# Substitutions in an antibody Fv modelled against prophage PssSM-01

The target was a protein sequence from the Pseudomonas prophage PssSM-01.

Target sequence: MTEDQANYKRLLTLIEGAQWQAFTSEDGFALRALLLVGYIVTTVTGDGRTRLALTVKGTHYLNALRSEP

Starting Fv, numbered sequentially along each chain (H: heavy, L: light; target residues carry no prefix): VH: QVQLQQSGPRLVRPSQTLSLTCAISGDSVSTSGIEWSWIRQSPSRGLEWLGRTLYIDRFFNDYAVSVKSRITVNPDTSRNQFTLQLNSVTPEDTALYYCARARLGRSIDSFDGFDYWGQGTLVTVSS VL: QSALTQPASVSGSPGQSITISCTGTSSDIGSYNSVNWYQQHPDKAPKVLLYEVNKRPSGVSSRFSGSKSGNTASLTISGLQAEDQADYHCSSLIKKKRWVFGGGTKLTVL

This is the structural model for those sequences.
Amino acid sequence: MTEDQANYKRLLTLIEGAQWQAFTSEDGFALRALLLVGYIVTTVTGDGRTRLALTVKGTHYLNALRSEP
Amino acid sequence: QVQLQQSGPRLVRPSQTLSLTCAISGDSVSTSGIEWSWIRQSPSRGLEWLGRTLYIDRFFNDYAVSVKSRITVNPDTSRNQFTLQLNSVTPEDTALYYCARARLGRSIDSFDGFDYWGQGTLVTVSS
Amino acid sequence: QSALTQPASVSGSPGQSITISCTGTSSDIGSYNSVNWYQQHPDKAPKVLLYEVNKRPSGVSSRFSGSKSGNTASLTISGLQAEDQADYHCSSLIKKKRWVFGGGTKLTVL
């Protein structure tokens, strides 16, 4: 698993668990990449805030990353 | 049509803070995935990227290593602008300063490049 | 010092083709396809000519083309015209997703 793949796995796991507060100041460019390729989307939660969520494509990618030894 | 309008002082004394503003029209500083950057140009160093603000679900900022200890880029959504603050300037910070936009590309490690630039502000650092 | 190496100057005659090189490392040009080229006329802001190595924005002539091999990107200008006389800058993403620029190339049209 590459350094980039490990970082995407970490971010996608945080988004899956709704742990948006755990992003660091250095995560913006990687989050941009995941948004661009369609692994995550912005959504509006019940409180009116914009949050990140996994897409079906993103969930499949995360599962693939978790299957690697 | 996106336009970037710069403002700020053109003469700054050594040890002071250089502050520049880039006002955006035709786009939003908080458009997800759009990079808003400061870039400067001098005869001795050419073009030099200084830093960015990038909105995803919040603003993320990144800075060039050479200035990281002295720089802040601040977005302002209410005025649709972003600012550069560069602390403790020396004559080596004399340059033509630009703000610029880079938007999303279609692949995981790509941008369209800096497709819109401000008009430039020549800042002289001198006593 | 610029992180990417460009020749300081190149020249050509009208109608000729010229190529400007931009050499970096495996940490920038070698790793990323976010190689961009900018044209800058005197007293003007840079204007993007190419992005993502070889893509042209709307309104940019097909006389401008780009390629990349290993750690070197190239801008080729075919059918050289007088108005092509300008400075040309390359840029790339670098590891940690920062931007770096080449030192610039002055093109003189003879």

All structures and binding outcomes described here were predicted computationally, and none was measured.

## H:D57Y

The first design, H:D57Y, ranked about level with the start. In CDR-H2, the aspartate had rested against L52, and the larger tyrosine also reached T50. However, H:I56 left L52 and H:R58 lost its hydrogen bond to the W20 backbone, so gains and losses may have cancelled. The starting sequence was retained.

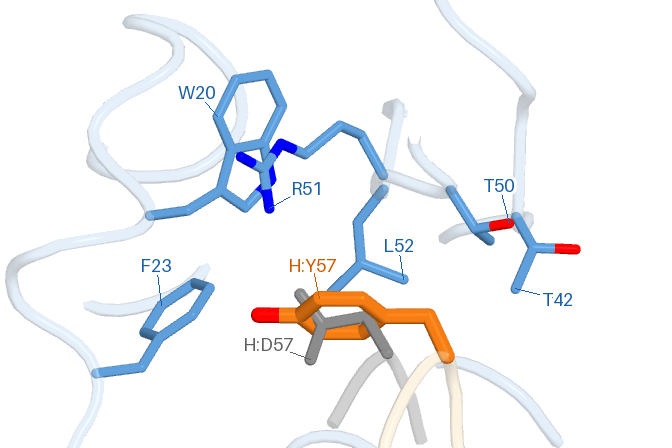
H:D57Y beside W20, F23, T50 and L52, with the old side chain in gray, the new one in orange and target residues in blue. Dashes in these pictures mark polar contacts in a single prediction; only those that persist from model to model count as bonds in the text.

## H:I34V and H:I108L

Combining H:I34V with H:I108L greatly improved the modelled interface, and both were carried forward in the best design so far. Neither residue at H:34, in CDR-H1, touched the target consistently. In CDR-H3, H:I108 had met Y8 and A33; leucine kept these, added L34, V37, Y39 and Y61, and hydrogen-bonded to Y8 through its backbone. Leucine branches farther from the backbone and plausibly fitted this hydrophobic patch better, although neither substitution was tested alone.

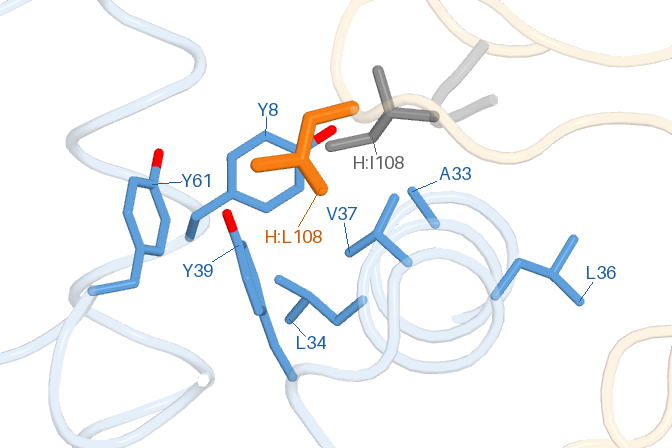
H:I108L among Y8, A33, L34, V37, Y39 and Y61.

## H:D57Y in the H:V34, H:L108 background

Applied to the new background, H:D57Y ranked worse. Where aspartate met only L52, the ring also lay against F23, T50 and R51. Once more, H:I56 lost L52 and H:R58 lost its bond to W20, suggesting that the broader contact came at a cost to its neighbours.

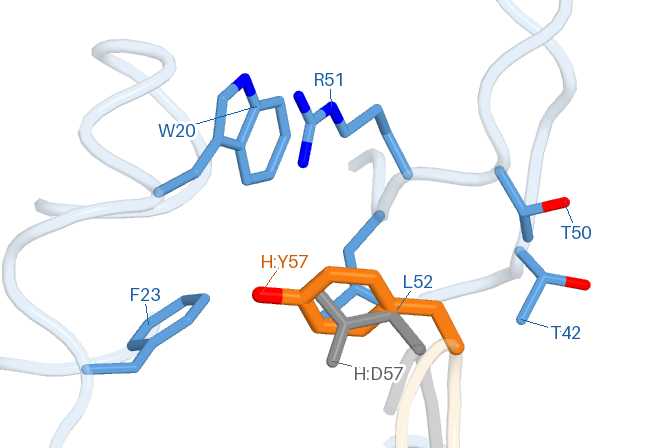
H:D57Y near F23, T50, R51 and L52.

## H:L54Q and H:L108V

The calculation strongly disfavored H:L54Q with H:L108V. Glutamine in CDR-H2 hydrogen-bonded to R32 but gave up the leucine's contacts with G28 and F29. The shorter valine at H:108 retained only A33 and V37. Both substitutions removed nonpolar contact, a likely cause of the decline, though their shares could not be separated.

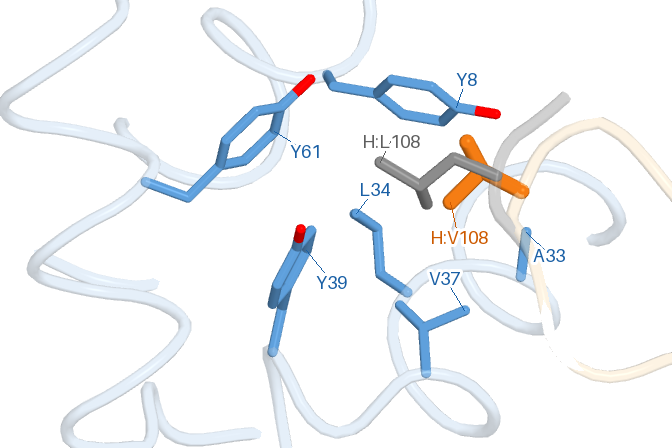
H:L108V with Y8, A33, V37 and Y61.

## H:I56N and H:G105L

A design carrying H:I56N and H:G105L ranked far worse. H:I56 in CDR-H2 had nestled against L31, R32 and L52, while H:G105 in CDR-H3 only grazed L36. The variant could not be placed reliably on the target, so its contacts were unknown. A polar amide at a largely nonpolar site, or the loss of glycine's flexibility, may have been responsible.

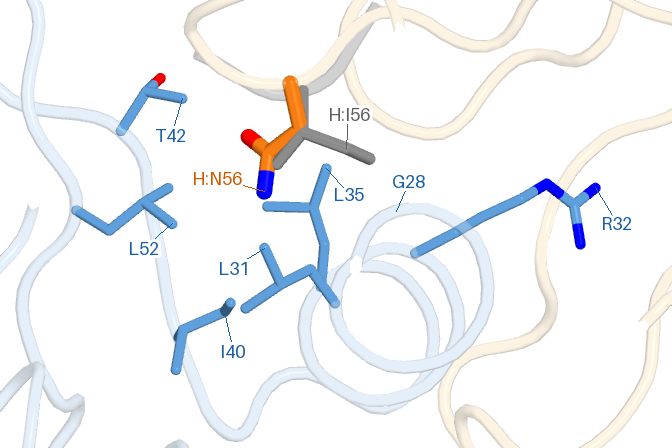
H:I56N superimposed on the earlier design's pose, near L31, R32 and L52.

## H:I56V

With H:I56V alone, the Fv was predicted to bind more weakly. Valine, one carbon smaller, still met L31, R32 and L52. Elsewhere, H:F60 lost D27 and H:L104 gained L36, shifts that did not clearly explain the result.

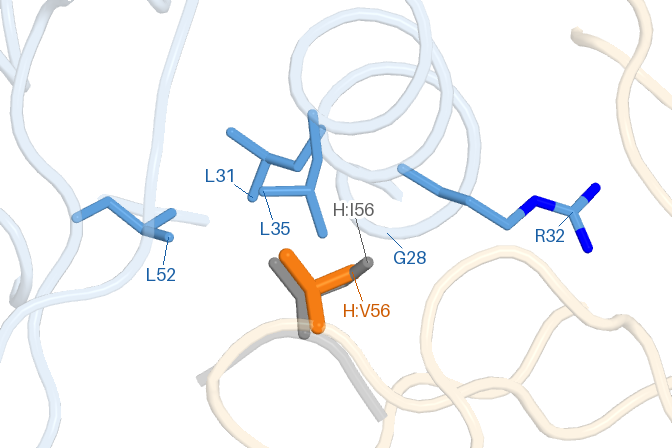
H:I56V beside G28, L31, R32 and L52.

## H:R106Y

The modelled interface deteriorated sharply with H:R106Y. This CDR-H3 arginine had only brushed L36 and V37, yet tyrosine left the complex without a dependable predicted arrangement. Such light contacts did not account for the loss; the ring may have been hard for the loop to accommodate.

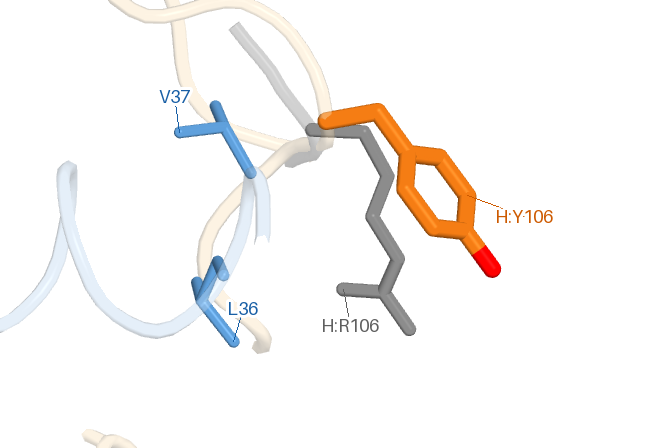
H:R106Y overlaid on the earlier design's pose, beside L36 and V37.

## H:L54T and L:K96A

Pairing H:L54T with L:K96A gave a design that ranked worse. Threonine kept R32 but lost G28 and F29, as glutamine had. In CDR-L3, neither lysine nor alanine at L:96 made a persistent contact. The loss at H:54 was thus the more visible explanation, although an indirect light-chain effect remained possible.

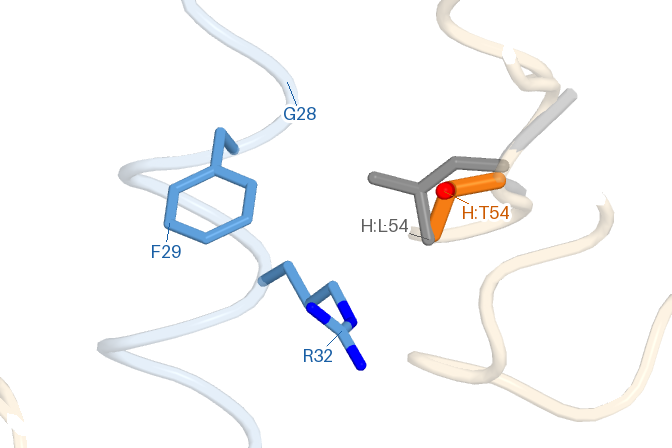
H:L54T facing G28, F29 and R32.

## H:S107T

H:S107T left the ranking essentially unchanged and was not retained. The CDR-H3 serine had skimmed A33 and V37, and threonine skimmed only V37, consistent with a peripheral position that tolerated an extra methyl group.

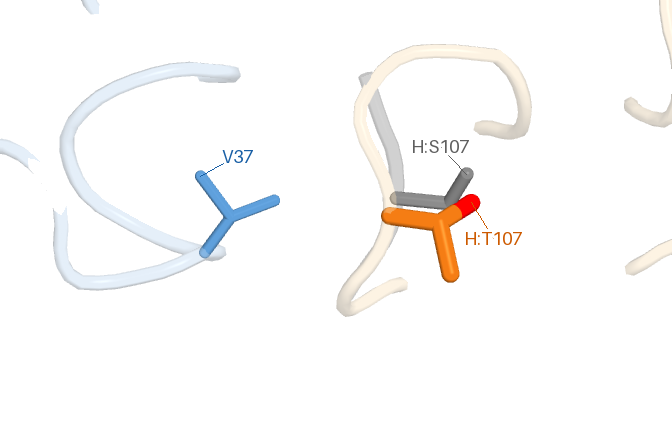
H:S107T next to V37.

## H:D57Y and L:I94N

Together, H:D57Y and L:I94N were favored by the calculation and gave the best design so far. Tyrosine extended the aspartate's L52 contact to F23, T50 and R51, and replaced H:R58 as hydrogen-bond partner of the W20 backbone. The backbones of H:N61 and H:R103 gained bonds to S25 and R32, respectively.

Because H:D57Y alone had ranked worse in this same background, L:I94N evidently made the difference. Neither residue at that CDR-L3 position engaged the target steadily, so its effect was presumably indirect.

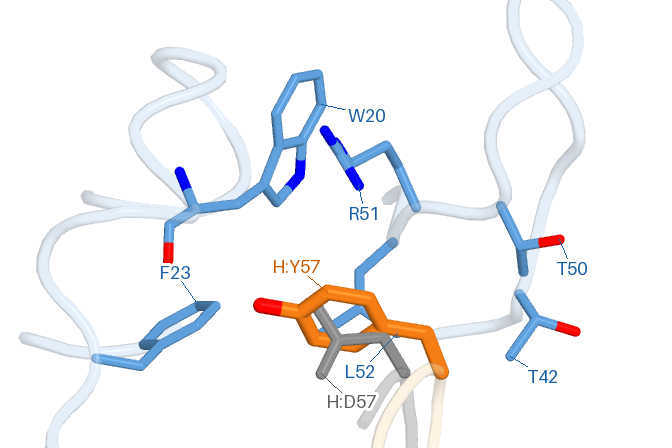
H:D57Y with W20, F23, T50, R51 and L52.

## H:Y57Q and H:L108Q

The design with H:Y57Q and H:L108Q was predicted to bind much more weakly. H:Q57 kept T50 and L52 but lost F23, R51 and the bond to W20. H:Q108 held only Y8, giving up A33, L34, V37 and Y61. Flexible polar amides probably covered these largely hydrophobic surfaces poorly, though neither substitution was isolated.

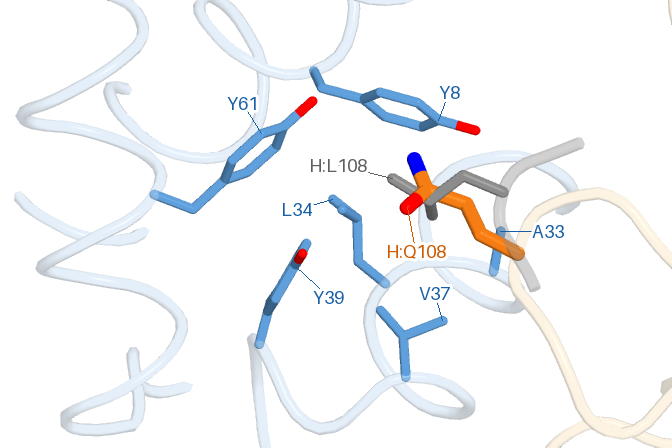
H:L108Q among Y8, A33, L34, V37 and Y61.

## H:R106P and H:F111A

Introducing H:R106P and H:F111A in CDR-H3 made no appreciable difference to the ranking, and the pair was not kept. Proline lost the arginine's contact with L36, including a hydrogen bond to its backbone, and lay just within reach of V37. Alanine still met F29, as phenylalanine had. H:L104 gained F29 and R32, which may have compensated.

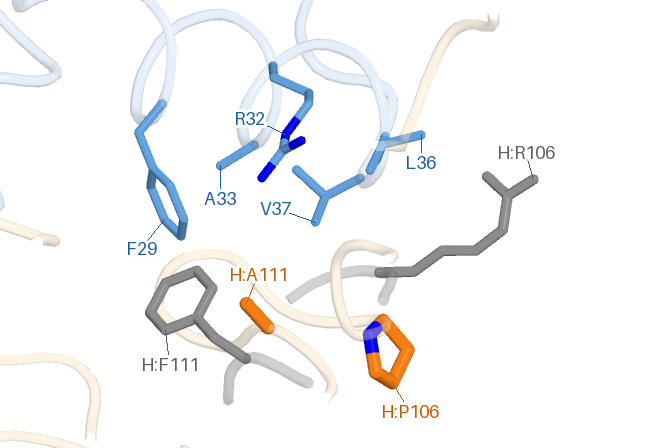
H:F111A and H:R106P near F29, R32, L36 and V37.

## H:I56V in the H:Y57, L:N94 background

In this background H:I56V ranked better, and the variant became the best design so far. Valine preserved the isoleucine's contacts with L31 and R32 and added G28. R32 gained a salt bridge with H:E35 and contact with H:L104, while losing its bonds to the H:G33 and H:R103 backbones; H:Y57 also lost its bond to W20. Since the same substitution had earlier been disfavored, the preferred size probably depended on context, perhaps on the bulky tyrosine next door.

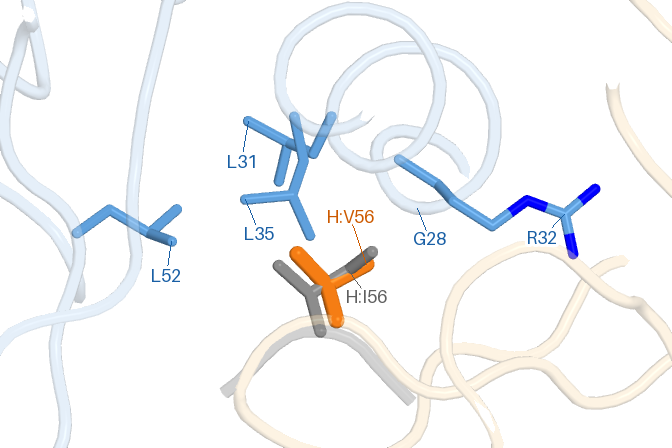
H:I56V facing G28, L31 and R32.

## H:V56D

H:V56D was heavily disfavored by the calculation. Valine had sat against G28, L31 and R32, whereas the aspartate variant had no trustworthy binding geometry. Despite the nearby positive charge of R32, burying a carboxylate against L31 was probably costly.

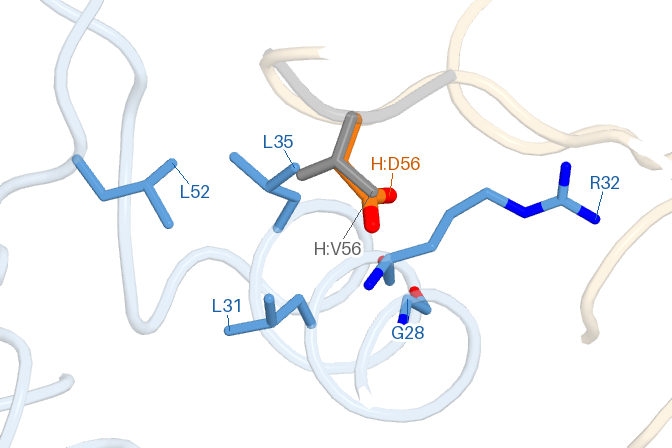
H:V56D beside G28, L31 and R32.

## H:R52T and H:R106Y

With H:R52T and H:R106Y, the modelled interface deteriorated greatly. Threonine in CDR-H2 no longer reached F29, which H:L54 also lost. Tyrosine at H:106 exchanged the hydrogen bond to the L36 backbone for glancing contact with L36 and V37. H:R106Y had already been very unfavorable alone in an earlier background, so the cost of H:R52T remained uncertain.

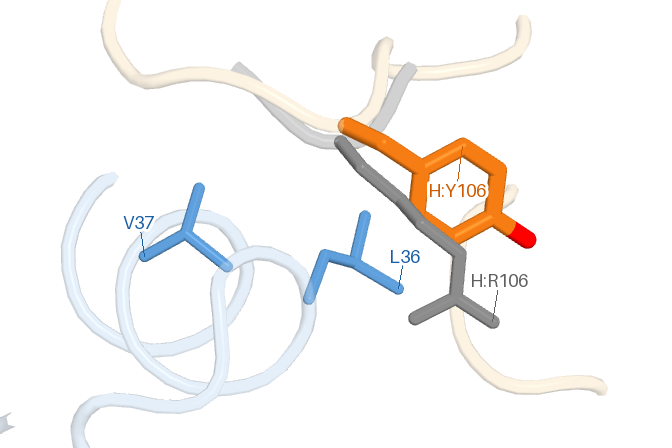
H:R106Y near L36 and V37.

## H:Y57K

The H:Y57K design ranked far worse. Tyrosine had spanned F23, T50, R51 and L52; with lysine, the prediction settled on no reliable complex. Loss of the flat ring and a positive charge close to R51 were both plausible causes.

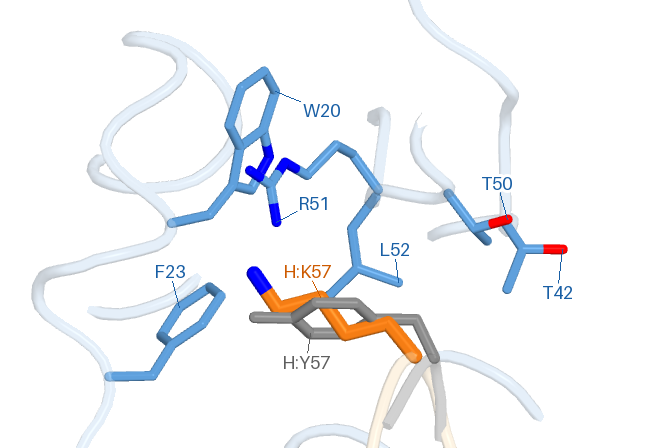
H:Y57K placed on the earlier design's pose, near F23, T50, R51 and L52.

## The final design and the target's preferences

The best design overall carried H:I34V, H:I56V, H:D57Y, H:I108L and L:I94N. It ranked far better than the start, and its interface was predicted with confidence.

Final sequence: VH: QVQLQQSGPRLVRPSQTLSLTCAISGDSVSTSGVEWSWIRQSPSRGLEWLGRTLYVYRFFNDYAVSVKSRITVNPDTSRNQFTLQLNSVTPEDTALYYCARARLGRSLDSFDGFDYWGQGTLVTVSS VL: QSALTQPASVSGSPGQSITISCTGTSSDIGSYNSVNWYQQHPDKAPKVLLYEVNKRPSGVSSRFSGSKSGNTASLTISGLQAEDQADYHCSSLNKKKRWVFGGGTKLTVL

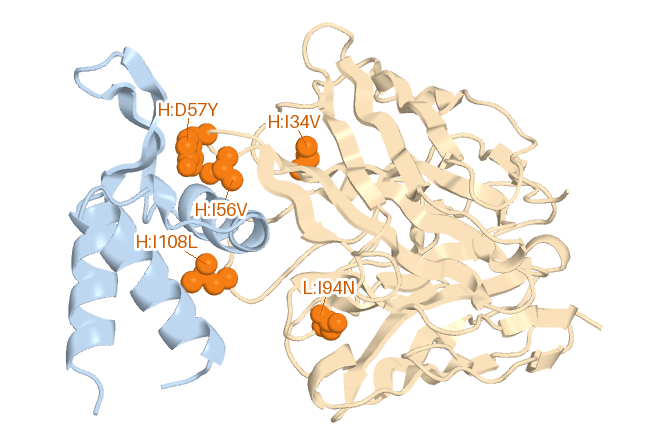
The final complex, with the target in pale blue, the binder in pale orange and side chains that differ from the start as orange spheres.

The predictions favored a largely hydrophobic interface carried by CDR-H2 and CDR-H3. Leucine appeared best suited to H:108, against Y8, A33, V37 and Y61, and to H:54, against G28, F29 and R32, although both inferences rested on paired substitutions. H:56 called for a branched aliphatic residue, isoleucine or valine according to context. Tyrosine at H:57 covered F23, T50, R51 and L52, but was an advantage only alongside L:N94. Around this core, H:F60 lay against F23 and L31, H:R52 and CDR-L3 flanked F29, and salt bridges joined H:E35 to R32, H:K68 to E26 and L:K96 to E3.

The calculation disfavored designs with polar residues at H:54 or H:56, valine or glutamine at H:108, lysine or glutamine at H:57, or tyrosine at H:106. It tolerated threonine at H:107 and the pairing of H:P106 with H:A111. At H:56 and H:57, the favored side chain depended on the rest of the Fv, so choices there are best reassessed whenever the background changes.